User: Which surface of the bacterial heme-degrading monooxygenase HmoA does this minibinder cover?

Target: MIHIWATVEIGDLEKFVGVFATAGARARRQHGSRSSRVFAVPGDPSQVRVLFEWDSREAFEGFLNDPEVRATMQSSGTVGRPDFLFLDALADLPG

Starting binder: SRRLIREDRQNLQDFPLAVRIARDMAERARRKDPGSEEGARRRREMVRNIVRTALEGFLAMHREFIEGLEEELRTGKGDDD

Computed backbone of the complex, before any changes:
Amino acid sequence: MIHIWATVEIGDLEKFVGVFATAGARARRQHGSRSSRVFAVPGDPSQVRVLFEWDSREAFEGFLNDPEVRATMQSSGTVGRPDFLFLDALADLPG
Amino acid sequence: SRRLIREDRQNLQDFPLAVRIARDMAERARRKDPGSEEGARRRREMVRNIVRTALEGFLAMHREFIEGLEEELRTGKGDDD
């Protein structure tokens, strides 16, 4: 299991959320996503951050290479290709 | 088939969840700017737009599910599950 911090530029937050929660969720389930947490950037409505938990880097790369996923991202109001930072969990801490 | 039905049951949860997400986003926005008529109008429009987009995606997915079941019935390929 791996964590991914995605930096996403968007042109339409409402479209992004609507697609991310439906077609996006289906595509992620098909490719091994375990969870997604979505954050706004205060003061910048064009920017979203997503923290993913994913089965593996290979599964995530398969997701990105799926043409249906690419079409879904284009239809979601996402601008360009998101930046992805791959992270290993180090610790879970109270507070 | 059982596999297609299980997948569709998972997908069925997407739309109610998207509606709850839209309402939660509107409530968070209201708490940050509680007092304006313009803000209230924008929050209502936000909820409508998210829900419309989610509904369109939900219906497209269910159309694909029905087509999949019809194909399995026509060809017999759904008997493995």

Expert: Its second and third helices cover a helical stretch of the target, from Leu13 and Glu14 past Val17 and Thr22 to Arg26 and Arg29. All structures and binding changes here are computed predictions, not observations.

User: In binder helix 3, Met46 touches target Glu14, Thr53 meets Lys15 and Gly18, and Glu64 pairs with Arg26. Do M46F, T53Y and E64Y together favour binding?

Expert: They are predicted to disfavour it strongly, leaving no reliable pose. Aromatic crowding or the lost salt bridge could be responsible, but the effects cannot be separated.

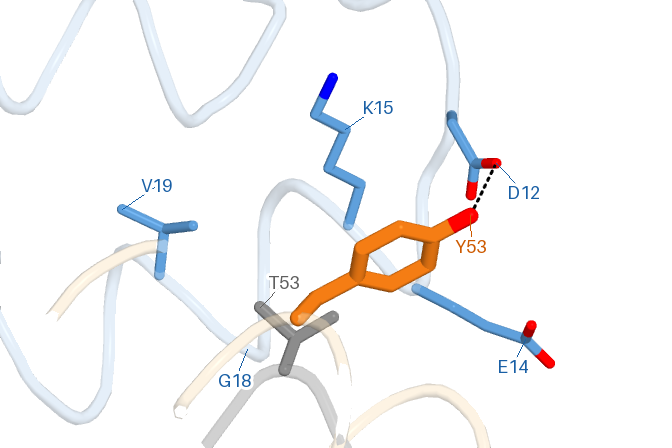
T53Y near target Lys15 and Gly18, with the old side chain gray, the new one orange and target residues blue. These views use one predicted model apiece and draw its polar contacts as dashes; only those that persist from model to model count as bonds in the text.

User: Asp14 in helix 2 contacts target Thr22 and forms a salt bridge with Arg29. Does D14A gain or lose affinity?

Expert: It loses predicted affinity. Its placement is uncertain, but removing the charge that pairs with Arg29 probably matters.

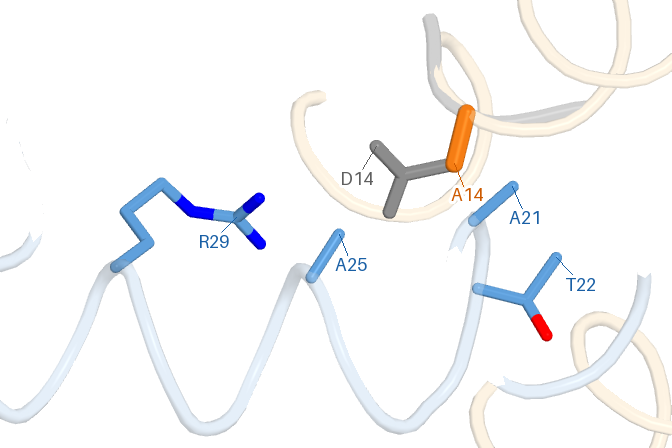
D14A near target Thr22 and Arg29.

User: Ile50 in helix 3 rests against target Glu14 and Val17. Is I50N a better, worse or equivalent binder?

Expert: A far worse one, as modelled, with no dependable pose. A polar amide likely substitutes poorly for hydrocarbon beside Val17.

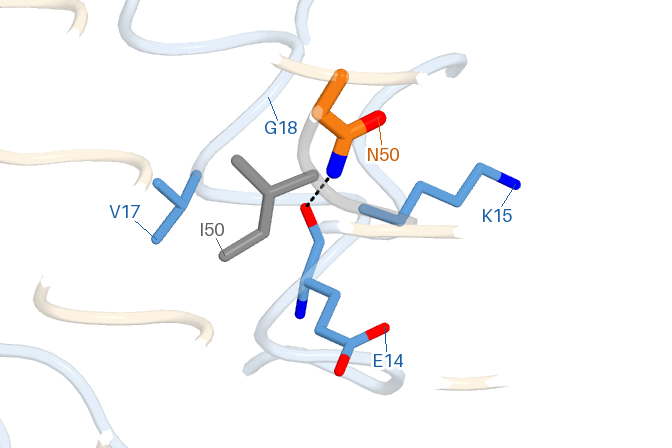
I50N near target Glu14 and Val17.

User: Met25 in helix 2 touches target Leu13 and Val17. Does M25Q bind more or less avidly?

Expert: Much less avidly, by prediction. The new contacts are unresolved, but glutamine, though similar in length, seems too polar for these hydrophobic partners.

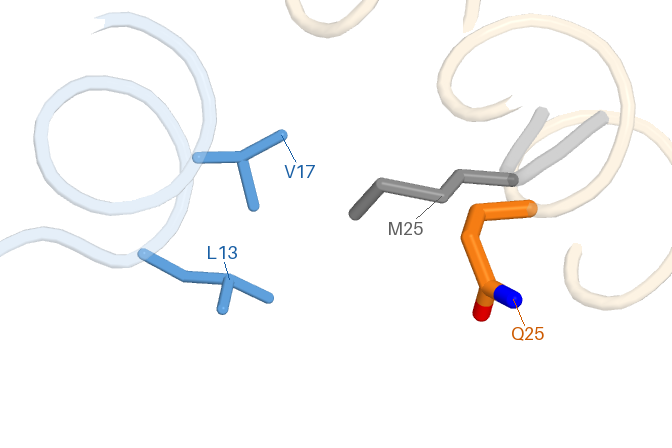
M25Q laid onto the earlier pose, near target Leu13 and Val17.

User: Ala18 in helix 2 grazes target Ala21. True or false: A18L changes binding very little.

Expert: False; predicted binding deteriorates sharply, and no clear pose emerges. There may be room here for only a small side chain.

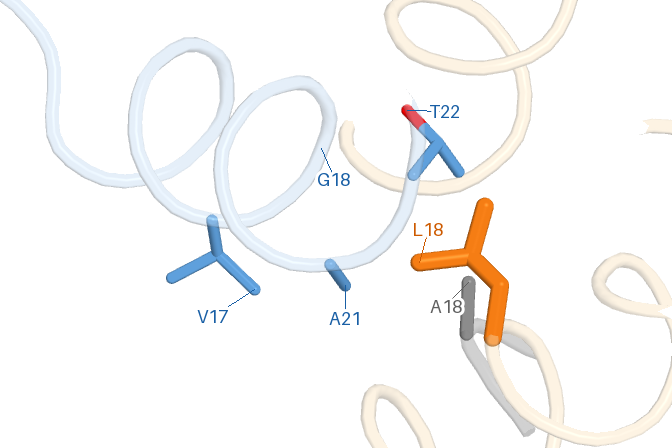
A18L near target Gly18, Ala21 and Thr22.

User: Does I50K, at the isoleucine against target Glu14 and Val17, favour binding?

Expert: It strongly disfavours computed binding, and the mutant cannot be placed reliably. Lysine could in principle pair with Glu14, but both this and asparagine suggest a need for nonpolar packing.

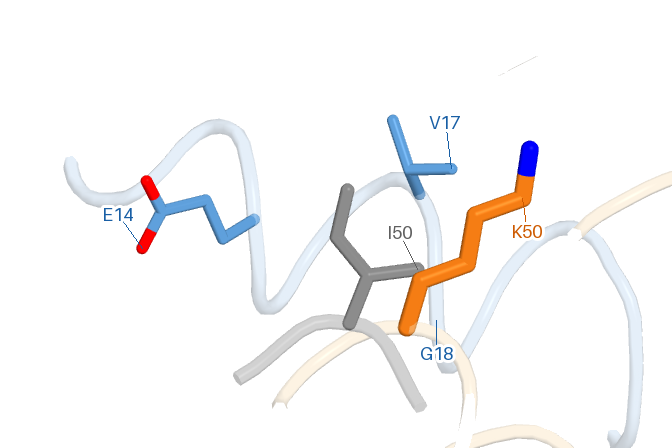
I50K laid onto the earlier pose, near target Glu14 and Val17.

User: Gly57 in helix 3 just reaches target Thr22. Does G57N gain or lose affinity?

Expert: It gains predicted affinity and replaces the starting design as the current lead. Asn57 brushes target Val19, Thr22 and Ala23, perhaps filling space that glycine leaves empty.

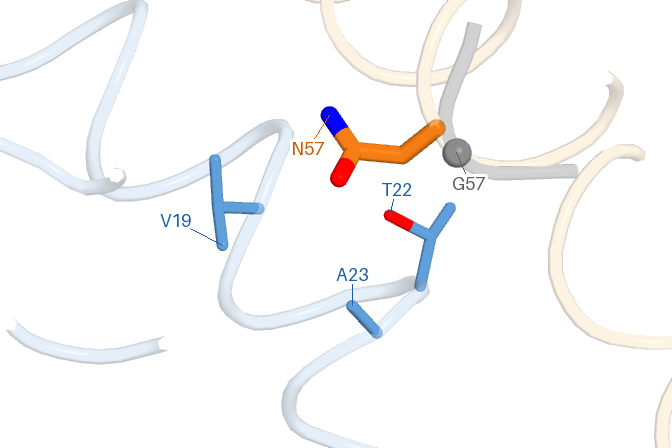
G57N near target Val19, Thr22 and Ala23.

User: In helix 2, Gln10 skims target Arg29, while Asn11 hydrogen-bonds to it and touches Arg26. Binder Met46 meets target Glu14. How does Q10I with N11E and M46V rate?

Expert: As a far worse predicted binder, without a trustworthy pose. Valine may fall short of Glu14, or glutamate may fit poorly, but no single replacement can be blamed.

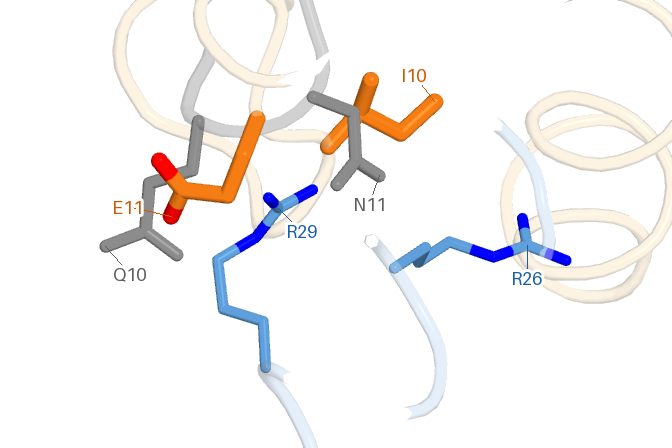
N11E and Q10I laid onto the earlier pose, near target Arg26 and Arg29.

User: Asn11 contacts both those arginines. In helix 3, Ala54 grazes target Gly18 and Thr22, and Met61 lies against Thr22 and Arg26. Does the N11E, A54S, M61W mutant bind more or less avidly?

Expert: Far less avidly, the model predicts, and its position is unclear. Tryptophan's bulk is one possible cause. N11E appears in both poor combinations, but never alone.

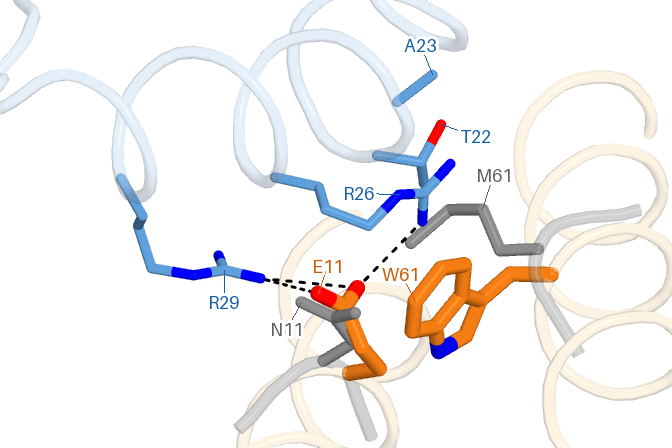
N11E and M61W near target Thr22, Arg26 and Arg29.

User: Asn49 in helix 3 touches and hydrogen-bonds to target Glu14. True or false: N49I makes little difference.

Expert: False; modelled binding deteriorates. Ile49 still contacts Glu14 but cannot supply the hydrogen bond, suggesting that the bond itself contributes.

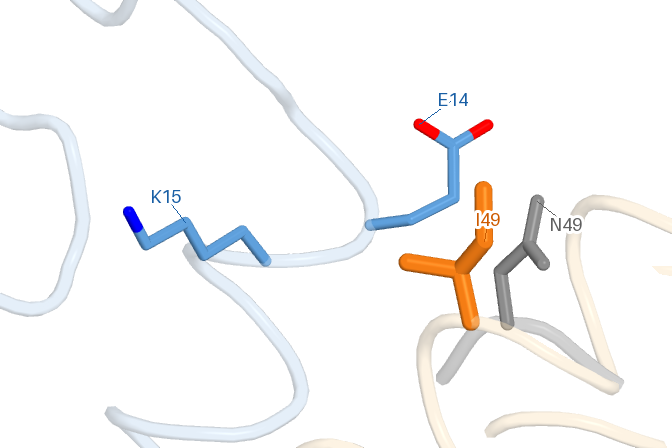
N49I near target Glu14 and Lys15.

User: Gln10 skims target Arg29, Met25 touches Val17, and Met61 meets Thr22 and Arg26. Do Q10F, M25W and M61D favour binding?

Expert: Together they heavily disfavour predicted binding, with no settled pose. Tryptophan may crowd Val17 and aspartate may forfeit methionine's packing, though neither effect is isolated.

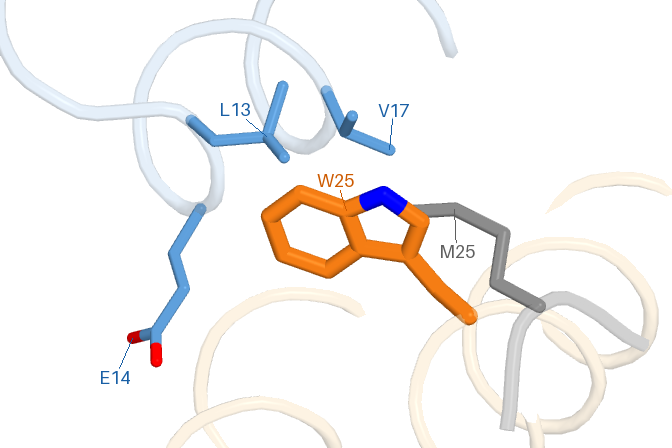
M25W near target Leu13 and Val17.

User: Asp14 contacts target Thr22 and pairs with Arg29. Does D14I gain or lose affinity?

Expert: It loses a great deal of computed affinity, and its contacts are uncertain. Neither alanine nor this larger hydrocarbon substitutes for aspartate, which points to the charge.

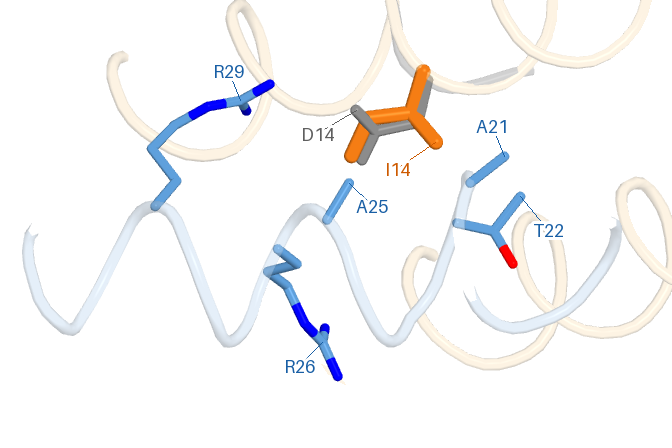
D14I near target Thr22 and Arg29.

User: Asn11 touches target Arg26 and hydrogen-bonds to Arg29. Is N11D better, worse or equivalent?

Expert: It is a better predicted binder and becomes the current lead. Asp11 stays against Arg26 and forms salt bridges with both arginines, so adding charge without changing size probably helps. Binder Ala54, Asn57 and Met61 also settle against target Gly18, Val19 and Ala23 respectively, while binder Glu64 loses its bridge to Arg26.

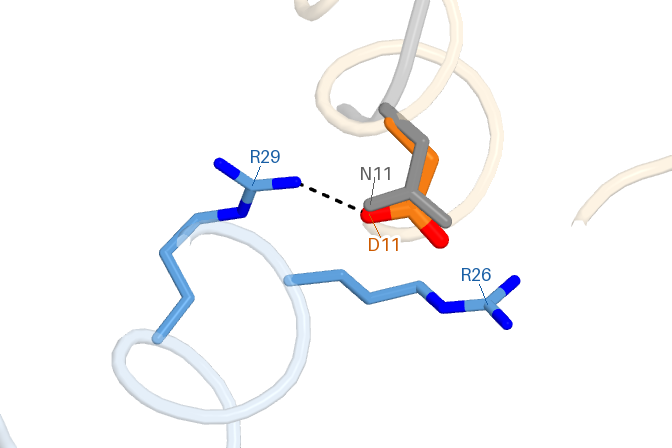
N11D near target Arg26 and Arg29.

User: Ile21 in helix 2 lightly touches target Val17 and Ala21. Does I21V bind more or less avidly?

Expert: About equally avidly, as modelled, so the current lead stays. Val21 brushes only Val17, and the missing carbon apparently contributes little.

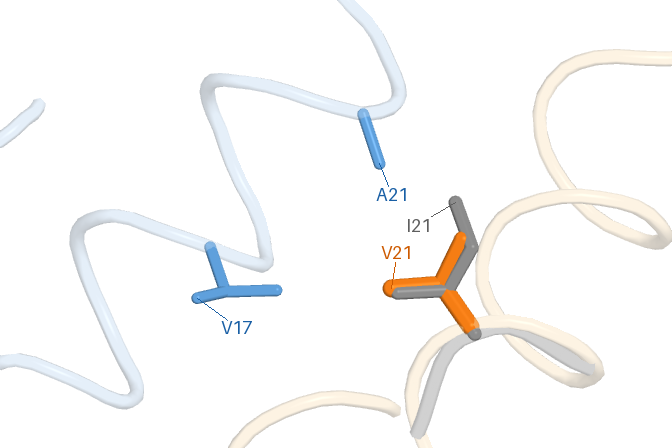
I21V near target Val17 and Ala21.

User: Gln10 now rests on target Arg29, Asp11 bridges both arginines, and Thr53 meets Lys15 and Gly18. True or false: Q10E, D11Y and T53V together change binding very little.

Expert: False; predicted binding improves, making this the current lead. Glu10 adds a salt bridge to Arg29, Tyr11 only grazes the arginines, and Val53 keeps threonine's contacts. Binder Glu64 regains its bridge to Arg26. Binder Ala54 and Asn57 lose their packing against Gly18 and Val19, and Met61 loses a backbone hydrogen bond to Arg26. The two glutamates plausibly take over Asp11's role, but no single replacement can be credited.

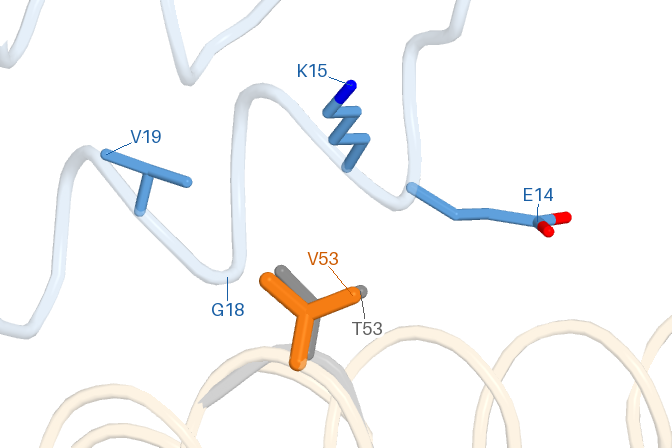
T53V near target Lys15 and Gly18.

User: Binder Glu7 in helix 1, Arg23 in helix 2 and Gly78 in a loop have no lasting target contacts. Do E7Q, R23L and G78P favour or disfavour binding?

Expert: Neither, by prediction, so they are not kept. Gln7 just reaches target Gln30 and the others remain unengaged, which likely explains the indifference.

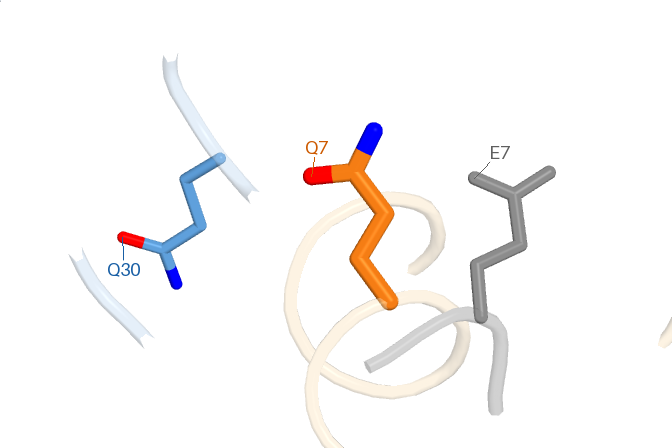
E7Q near target Gln30.

User: Which design is best overall?

Expert: The one carrying Q10E, N11Y, T53V and G57N relative to the start. It is predicted to bind far better, with a confidently modelled interface that also includes a hydrogen bond from binder Asp8 to target Gln30.

Final binder: SRRLIREDREYLQDFPLAVRIARDMAERARRKDPGSEEGARRRREMVRNIVRVALENFLAMHREFIEGLEEELRTGKGDDD

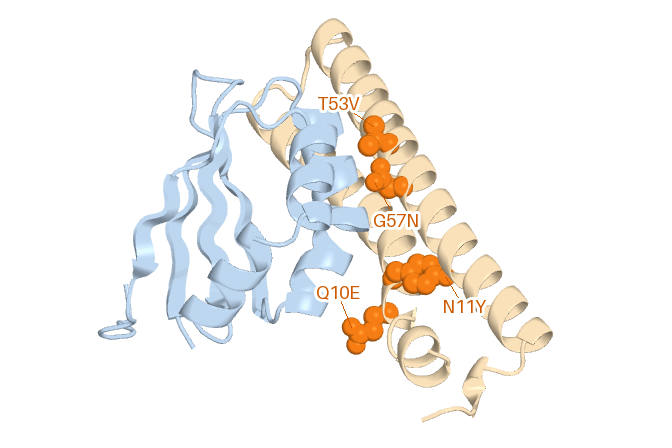
The final complex, with the target pale blue, the binder pale orange and side chains that differ from the start as orange spheres.

User: What does this target want from a binder?

Expert: The predictions favour acidic partners for target Arg26 and Arg29: binder Asp14, supported either by Asp11 or by Glu10 and Glu64. Around target Val17 they favour nonpolar Met25 and Ile50, and at target Glu14, a hydrogen-bond donor such as Asn49 alongside packing from Met46. Between these ends, binder Val53 and Met61 lie against the target helix, and asparagine is preferred to glycine at position 57.

They argue against removing the charge at binder position 14, putting polar residues at 25 or 50, giving up the hydrogen bond at 49, or enlarging Ala18 to leucine. Large aromatics at 25, 46, 53, 61 and 64 also warrant caution, although that evidence comes only from combined replacements.